The target is a bacterial 4-hydroxy-4-methyl-2-oxoglutarate aldolase.

Target sequence: MNFSTADLFDDFDDQLQSCELSFQNFGGVKSFFGQISTIRCHEDNSLICQTLSESGQGKVLVIDGAGSLRRALVGDMIAELARSKDWSGIVVHSAIRDSVAIGNLQIGFKALGTNPRESTKTGSGFRNIPLQVGNICFTPNHWIYCDTDGIEVSPTNLLA

Starting binder sequence: SVKELIEDFRAQIKFDMDFFRENKDKLTEENKEDFFRRLKQAPKNFKEQVKEEEERERRRGGRGRR

A model of the two together, with the target as the first chain:
């Protein structure tokens, strides 16, 4: 069943937090949801690649790059990897690249913007931690709902 | 360039350590163990990137004279 973040908030507002940052939509899928997996990393995408190489099982990866637009964390190869591993979508609190190619992929994809310069690959960072982004908390294994109007999260699956 | 790689690596480590210090009370023991394991591996990965960049610079220098 399709959903609308606005309708979902109207029905369940006491269980939802709505993200207060405006992300751009890049993927070929405009509405997507799933259980939250998290990464925090700084201009280095090795951990992102490692994580997306695992079976996604319909999860959404939320990446906190601390809002940096200096280097892209995700390009078309990493996005295609995620699609092939059955990730529902990716939300990047930082930059991406290869936006036209990503737009042709059947996966959800939000980011703050783009930069053609790639990130480094040292592998440092944090996985499976709570992220504070847009005045809300993205908690591992909670649920995230995205469409063109925004991003919401809840402790349990409201679409079950 | 190699210089850029060194600057980026130093900035990355500082950024990660600052986050750890400010947020360690909010991290599980598994989160901390995982972070430090990656932090220990990062210098090795960095050295590999430096070697690759040195080879690229050597190739550009030789090819740039054609």
């Amino acid at each position: 069943m399709n959903f609308s973040t606005a309708d979902l908030f109207d029905d369940f507002d006491d269980q939802l937090q709505s993200c207060e940052l405006s992300f751009q939509n890049f993927g070929g899928v405009k509405s997507f949801f799933g259980q939250i997996s998290t990464i925090r990393c700084h201009e280095d995408n090795s951990l992102i690649c490692q994580t997306l190489s695992e079976s996604g099982q319909g999860k959404v990866l939320v990446i906190d790059g601390a809002g940096s637009l200096r280097r892209a964390l995700v390009g078309d190869m990493i996005a295609e990897l995620a699609r092939s591993k059955d990730w529902s979508g990716i939300v990047v609190h930082s930059a991406i690249r290869d936006s036209v190619a990503i737009g042709n992929l059947q996966i959800g994809f939000k980011a703050l913007g783009t930069n053609p310069r790639e990130s480094t690959k040292t592998g440092s960072g944090f996985r499976n931690i709570p992220l504070q982004v847009g005045n809300i908390c993205f908690t591992p294994n909670h649920w995230i709902y995205c469409d063109t109007d925004g991003i919401e999260v809840s402790p349990t699956n409201l679409l079950a | 360039s190699v210089k850029e790689l060194i600057e980026d690596f130093r900035a990355q480590i500082k950024f990660d350590m600052d986050f750890f210090r400010e947020n360690k009370d909010k991290l599980t023991e598994e989160n901390k163990e995982d972070f430090f394991r990656r932090l220990k591996q990062a210098p090795k990965n960095f050295k590999e990137q430096v070697k690759e960049e040195e080879e690229r610079e050597r190739r550009r220098g030789g090819r740039g004279r054609r």

All structures and outcomes here are computed predictions, and none has been checked by experiment.

## Step 1: Asp16His

What consequence does the binder change Asp16His have for binding, compared with the starting design?

Result: Binding is predicted to become stronger. In the binder's first helix, Asp16 hydrogen-bonds to target Ser124 and lies against Phe126. Histidine keeps both interactions, adds a hydrogen bond to the backbone of target His42, and fits against His42, Ser124 and Gly125. Binder Ala42 also comes into contact with target Thr122.

The ring probably fills the space between these target loops better than a short carboxylate while still offering polar atoms. Asp16His is kept, and this variant becomes the reference, the best design so far, on which the next change is made.

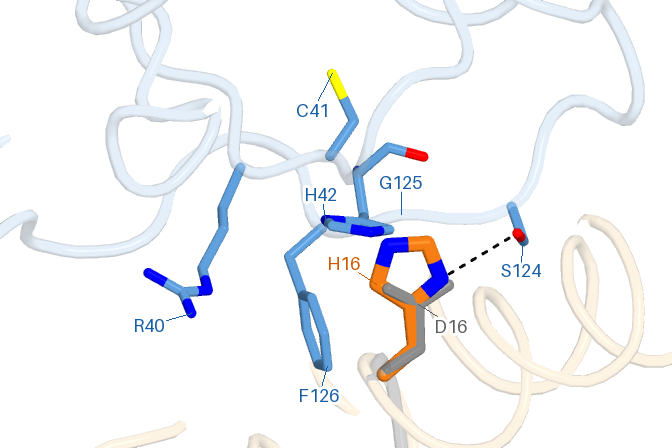
Asp16His, with the old side chain in gray, the new one in orange, and target Arg40, Cys41, His42, Ser124, Gly125 and Phe126 in blue. Throughout, dashed lines are the polar contacts of just the one model drawn; some don't hold up in repeat predictions, and the text doesn't count them.

## Step 2: Glu4Trp and His16Gln

Is the binder improved by Glu4Trp together with His16Gln?

Result: It appears not; predicted binding worsens greatly. In the reference, binder Glu4, early in the first helix, forms a salt bridge with target Arg117, while binder His16 sits between target His42 and the Ser124 loop. The variant cannot be placed reliably on the target, so its contacts are unknown. Losing the negative charge, the histidine ring or both could be responsible. Neither change is kept.

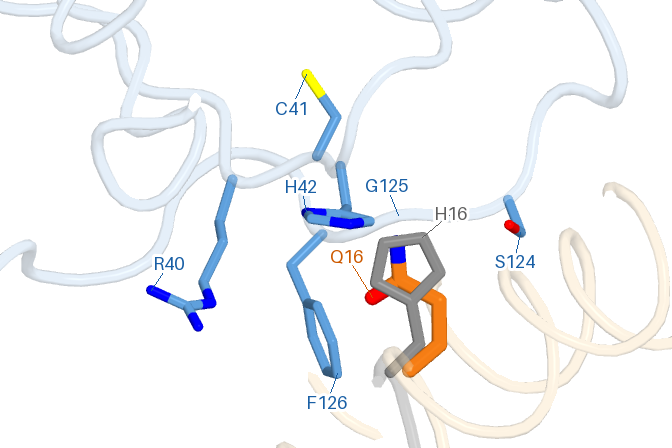
His16Gln beside target Arg40, Cys41, His42, Ser124, Gly125 and Phe126.

## Step 3: Arg38Tyr

Is the Arg38Tyr variant a stronger or weaker binder than the reference?

Result: Much weaker, by prediction. Arg38, in the binder's second helix, touches target Leu47 and hydrogen-bonds to Gln50, though it lies near the positive charge of target Arg127. Tyrosine instead meets target Ser124, and the binder shifts. Some contacts form, including one between binder Phe15 and target Cys41. However, binder Phe9 leaves target Thr122, and binder Gln12 loses its hydrogen bonds to Thr120 and Thr122.

The bulky, rigid ring seems to force a poorer fit, outweighing any relief of charge repulsion. The reference stands.

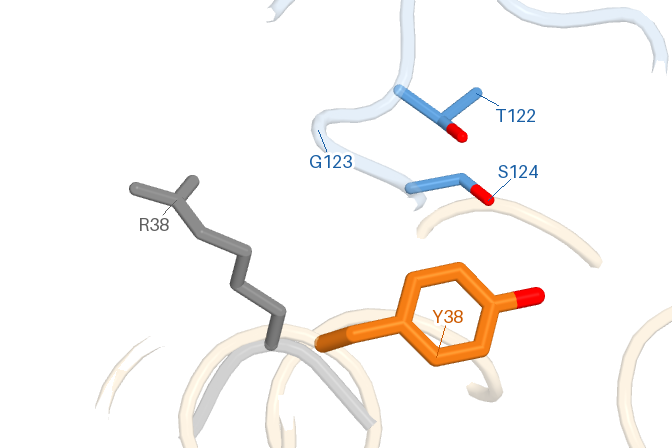
Arg38Tyr, with the old binder laid onto the new pose, near target Thr122, Gly123 and Ser124.

## Step 4: Phe46Leu

Is binding to the target worse or better with Phe46Leu?

Result: Better, as modelled. Phe46, in the binder's second helix, only grazes target Thr122, whereas leucine settles against it. Binder His16 gains contact with target Cys41 but loses its hydrogen bond to the His42 backbone, and binder Gln12 loses its bond to target Thr122.

The smaller, branched side chain may fit the threonine more closely than a flat ring can, enough to offset those losses. Phe46Leu joins Asp16His in the reference.

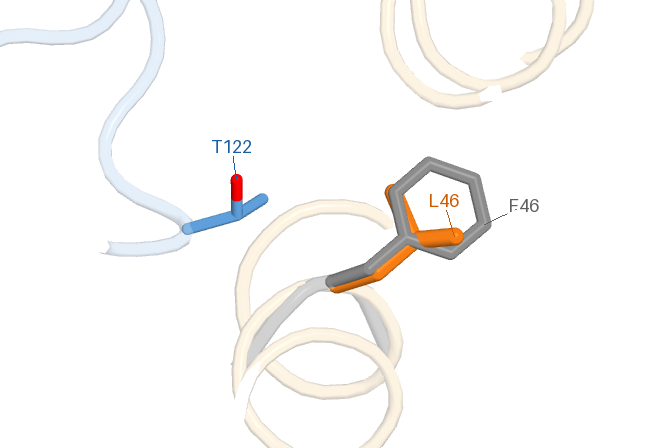
Phe46Leu next to target Thr122.

## Step 5: Glu4Arg and Phe19Leu

A colleague thinks that the variant with Glu4Arg and Phe19Leu binds more poorly than the reference. Is that true?

Result: Yes, it is predicted to bind far more poorly. Binder Glu4 pairs with target Arg117, and binder Phe19, further along the first helix, rests against target Arg40, Phe126 and Ile129. No dependable bound structure emerges for the variant. Arginine would put a positive charge beside a positive patch, and leucine would cover less surface than phenylalanine, but these possible costs cannot be separated. Both changes are dropped.

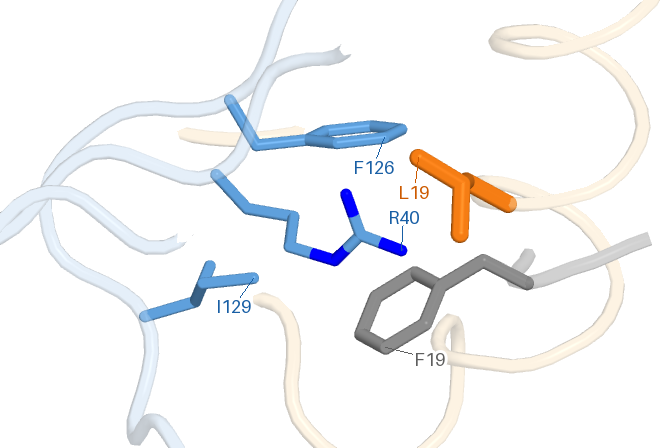
Phe19Leu with target Arg40, Phe126 and Ile129.

## Step 6: Gln12Ala

What does Gln12Ala do to binding?

Result: Computed binding becomes much weaker. From the binder's first helix, Gln12 hydrogen-bonds to target Thr120 and to the backbone of His42 and Glu43, and it also leans on His42. Alanine retains only the nonpolar contact with His42.

Since this is the sole change, the glutamine appears to be an important anchor, with an amide that reaches far enough to link separate target loops. The reference keeps Gln12.

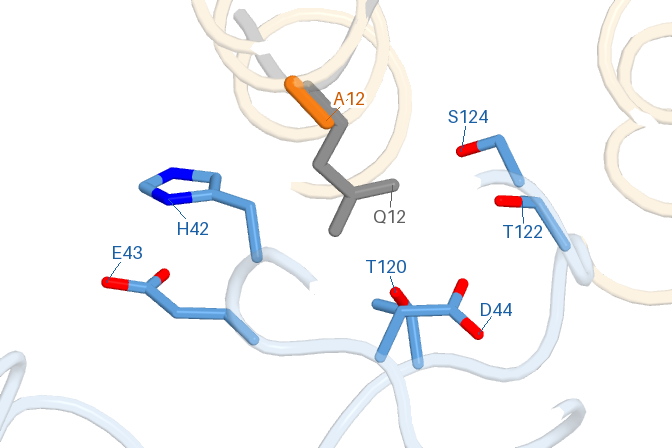
Gln12Ala among target His42, Glu43, Asp44, Thr120, Thr122 and Ser124.

## Step 7: Leu27Asn

Is the binder improved by Leu27Asn?

Result: It appears not; predicted binding falls sharply. Leu27 lies in the loop between the binder's helices and covers target Phe126 and Ile129. With asparagine, the binder's position is too uncertain for contacts to be read. A polar amide is probably a poor partner for these hydrophobic side chains, since it would shed water without gaining hydrogen bonds from them. Leu27 stays.

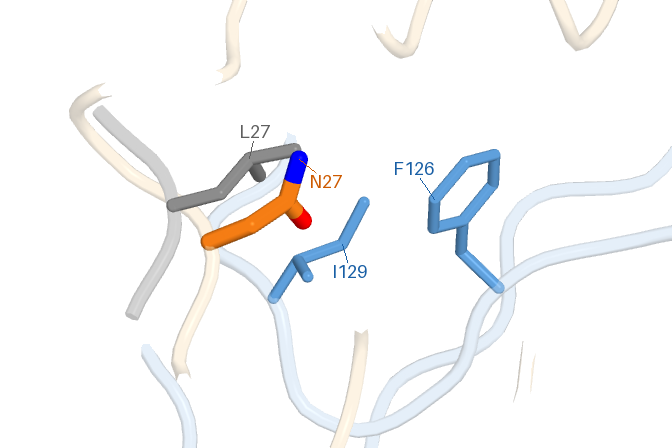
Leu27Asn beside target Phe126 and Ile129.

## Step 8: Phe35Gln

Does the Phe35Gln variant bind more strongly or more weakly than the reference?

Result: Far more weakly, according to the prediction. Phe35 reaches from the binder's second helix to target Phe126, which binder Phe19, Phe20 and Leu27 also surround. The glutamine variant yields no trustworthy arrangement on the target. A polar side chain plausibly disrupts this hydrophobic enclosure, and the change is discarded.

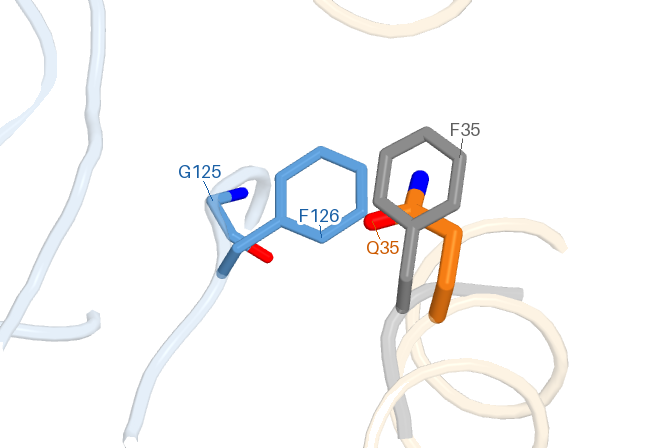
Phe35Gln near target Gly125 and Phe126.

## Step 9: Phe20Met

Is binding worse or better with Phe20Met?

Result: Worse, as computed. Phe20, in the binder's first helix, contacts target Phe126. Methionine does too, and binder Phe35 gains a contact with target Gly125, so the contacts alone do not explain the decline. A flexible chain may simply be a poorer match for the target's ring than a rigid aromatic partner. The reference retains Phe20.

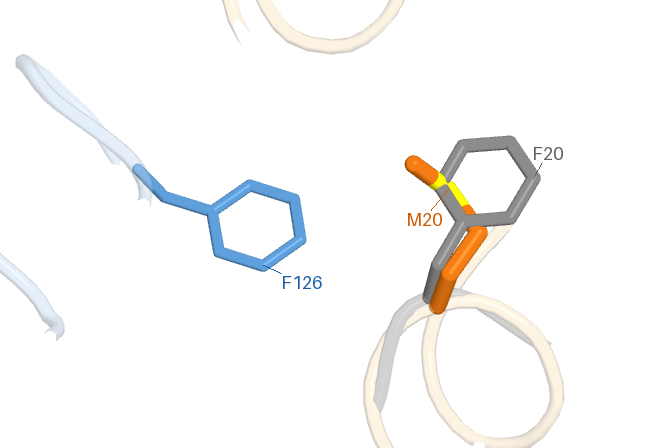
Phe20Met next to target Phe126.

## Step 10: Phe15Tyr and Phe19Tyr

Is it true, as a colleague suspects, that combining Phe15Tyr and Phe19Tyr gives poorer binding than the reference?

Result: No, predicted binding is comparable. Both rings in the binder's first helix keep their target partners: Arg40, His42 and Ala66 for position 15, and Arg40, Phe126 and Ile129 for position 19. Tyr15 adds a hydrogen bond to target Arg40, while binder His16 loses its bond to target Ser124.

Tyrosine preserves the aromatic packing, and the polar gain and loss may cancel. The pair is not carried forward.

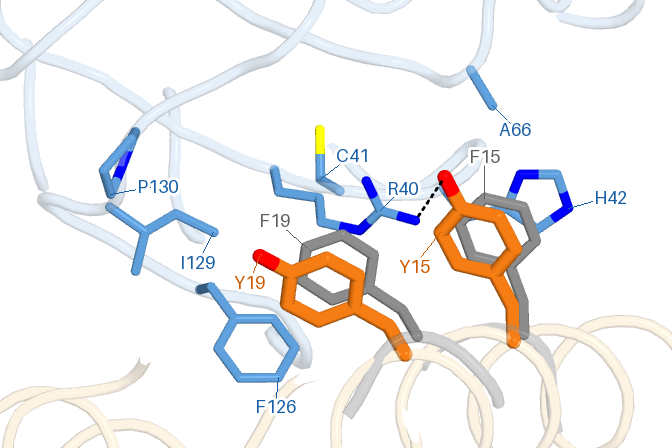
Phe15Tyr and Phe19Tyr with target Arg40, Cys41, His42, Ala66, Phe126, Ile129 and Pro130.

## Step 11: Phe15Tyr and Arg38Asn

What consequence do Phe15Tyr and Arg38Asn together have for binding?

Result: Binding is predicted to become stronger. Binder Tyr15 again keeps its packing and hydrogen-bonds to target Arg40, and the bond from binder His16 to target Ser124 is again lost. Binder Asn38 still touches target Leu47, gives up the hydrogen bond to Gln50, and no longer holds a positive charge near Arg127. That target arginine now forms a salt bridge with binder Asp34, although binder Arg37 also comes close to it.

A small neutral residue at position 38 may ease repulsion without the displacement seen with tyrosine there. Neither change is tested alone, so the credit belongs to the pair, and both enter the reference.

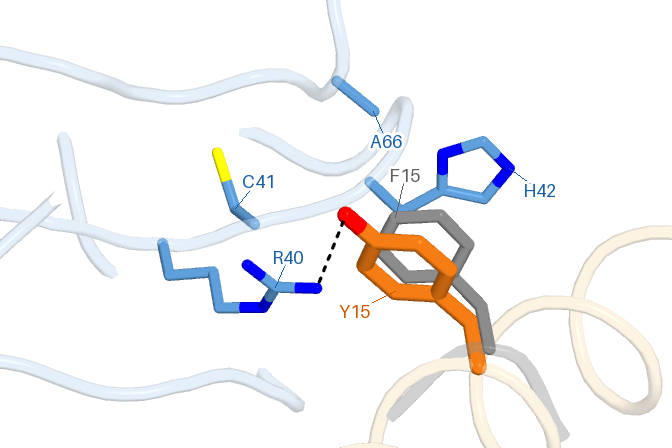
Phe15Tyr beside target Arg40, Cys41, His42 and Ala66.

## Step 12: Ala42Gln

Does Ala42Gln improve the binder?

Result: It appears not; modelled binding is much worse. Ala42, in the binder's second helix, sits directly against target Thr122. The variant has no reliable placement, so any explanation is an inference. Most likely the helix runs so near the target loop that a methyl group fits and a longer side chain does not. Ala42 stays.

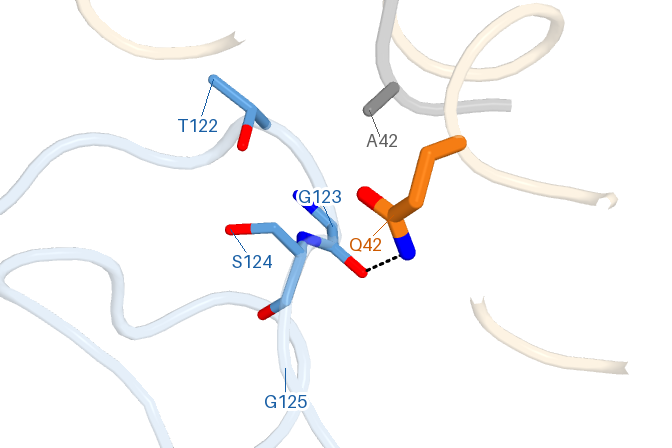
Ala42Gln alongside target Thr122, Gly123, Ser124 and Gly125.

## Step 13: Gln49Asn

Is the Gln49Asn variant a stronger or weaker binder than the reference?

Result: Neither; it is predicted to be about on par. Gln49, further along the binder's second helix, lies against target Lys121 and hydrogen-bonds to its backbone. The shorter asparagine keeps the bond but loses the packing, which therefore seems to contribute little. The reference is unchanged.

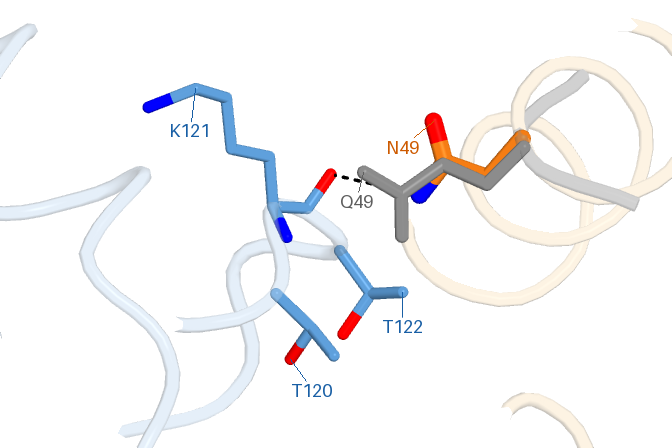
Gln49Asn near target Thr120, Lys121 and Thr122.

## Step 14: Asn31Gln

Is binding to the target worse or better with Asn31Gln?

Result: Neither; computed binding is essentially unchanged. Asn31, early in the binder's second helix, hydrogen-bonds to the backbone of target Arg127 and Asn128 and touches Ile129. Glutamine loses the bond to Arg127 and keeps the rest, while binder His16 gains a bond to the backbone of target Ser124. The site seems to accommodate either amide, and the reference keeps Asn31.

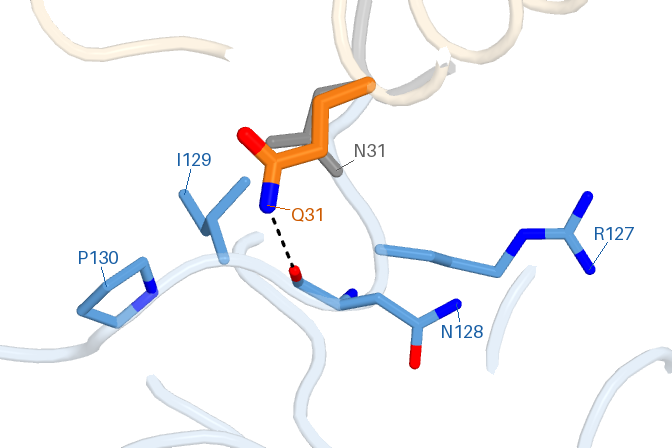
Asn31Gln with target Arg127, Asn128, Ile129 and Pro130.

## Step 15: Gln49Arg

A colleague thinks that the Gln49Arg variant binds more poorly than the reference. Is that so?

Result: No, binding is expected to be comparable. Arginine loses the hydrogen bond that binder Gln49 makes to the backbone of target Lys121, and only brushes Lys121 and Thr122. Together with Gln49Asn, this suggests that position 49 carries little of the interface. The change is not adopted.

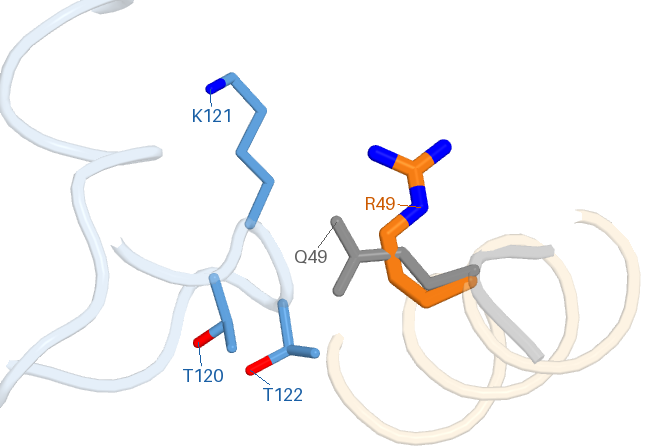
Gln49Arg near target Thr120, Lys121 and Thr122.

## Step 16: Asn45Thr

What effect does Asn45Thr have on binding?

Result: Predicted binding becomes weaker. Asn45, in the binder's second helix, rests on target Thr122 and hydrogen-bonds to its backbone. Threonine keeps the contact without the bond, perhaps because its hydroxyl has a shorter reach. Binder Glu4 also loses a salt bridge with target Arg70, and binder Gln49 loses its packing against target Lys121, so the cost may not be purely local. Asn45 stays.

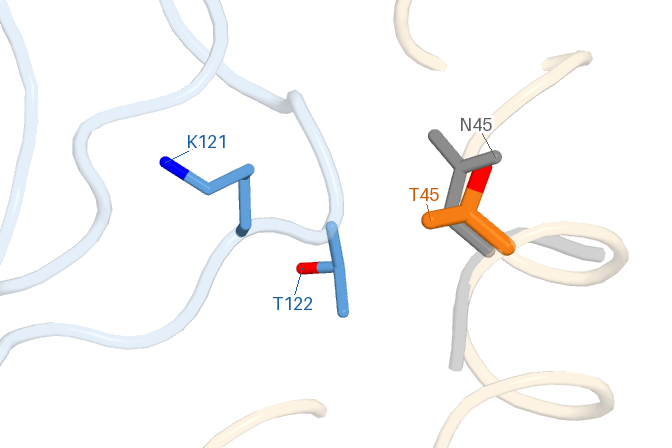
Asn45Thr beside target Lys121 and Thr122.

## The resulting design

The best design is the reference established in step 11, carrying Phe15Tyr, Asp16His, Arg38Asn and Phe46Leu. It is predicted to bind far better than the starting design, and its interface is modelled with confidence.

Final binder sequence: SVKELIEDFRAQIKYHMDFFRENKDKLTEENKEDFFRNLKQAPKNLKEQVKEEEERERRRGGRGRR

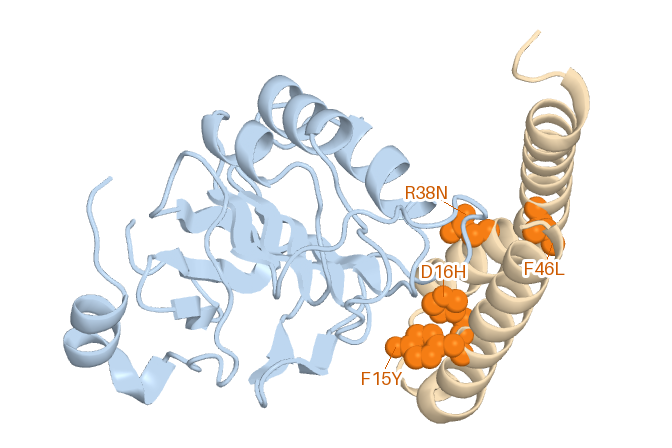
The whole final complex, with the target in pale blue, the binder in pale orange, and the side chains that differ from the start as orange spheres.

## What this target wants from a binder

The predictions favor a hydrophobic enclosure for the patch at target Phe126 and Ile129, built from binder Phe19, Phe20, Leu27 and Phe35. Beside it, they favor histidine over aspartate at binder position 16, and an aromatic ring at position 15 against target Arg40, His42 and Ala66.

Along the target's loops, they favor amides that reach the backbone, above all binder Gln12 and also Asn45. Target Thr122 is best met by a small alanine at binder position 42 and by leucine rather than phenylalanine at 46. Binder position 31 accepts either amide, and position 49 tolerates both substitutions tried.

The modelled interface also matches charges: binder Glu4 and Asp8 face the patch of target Arg70, Arg71 and Arg117, and binder Asp34 faces target Arg127, though no step isolates these salt bridges. A small neutral Asn38 is favored in combination with Tyr15.

In the binder, the predictions argue against polar residues at 27 or 35, methionine at 20, a bulky ring at 38, a long side chain at 42, and removing the amide at 12 or 45.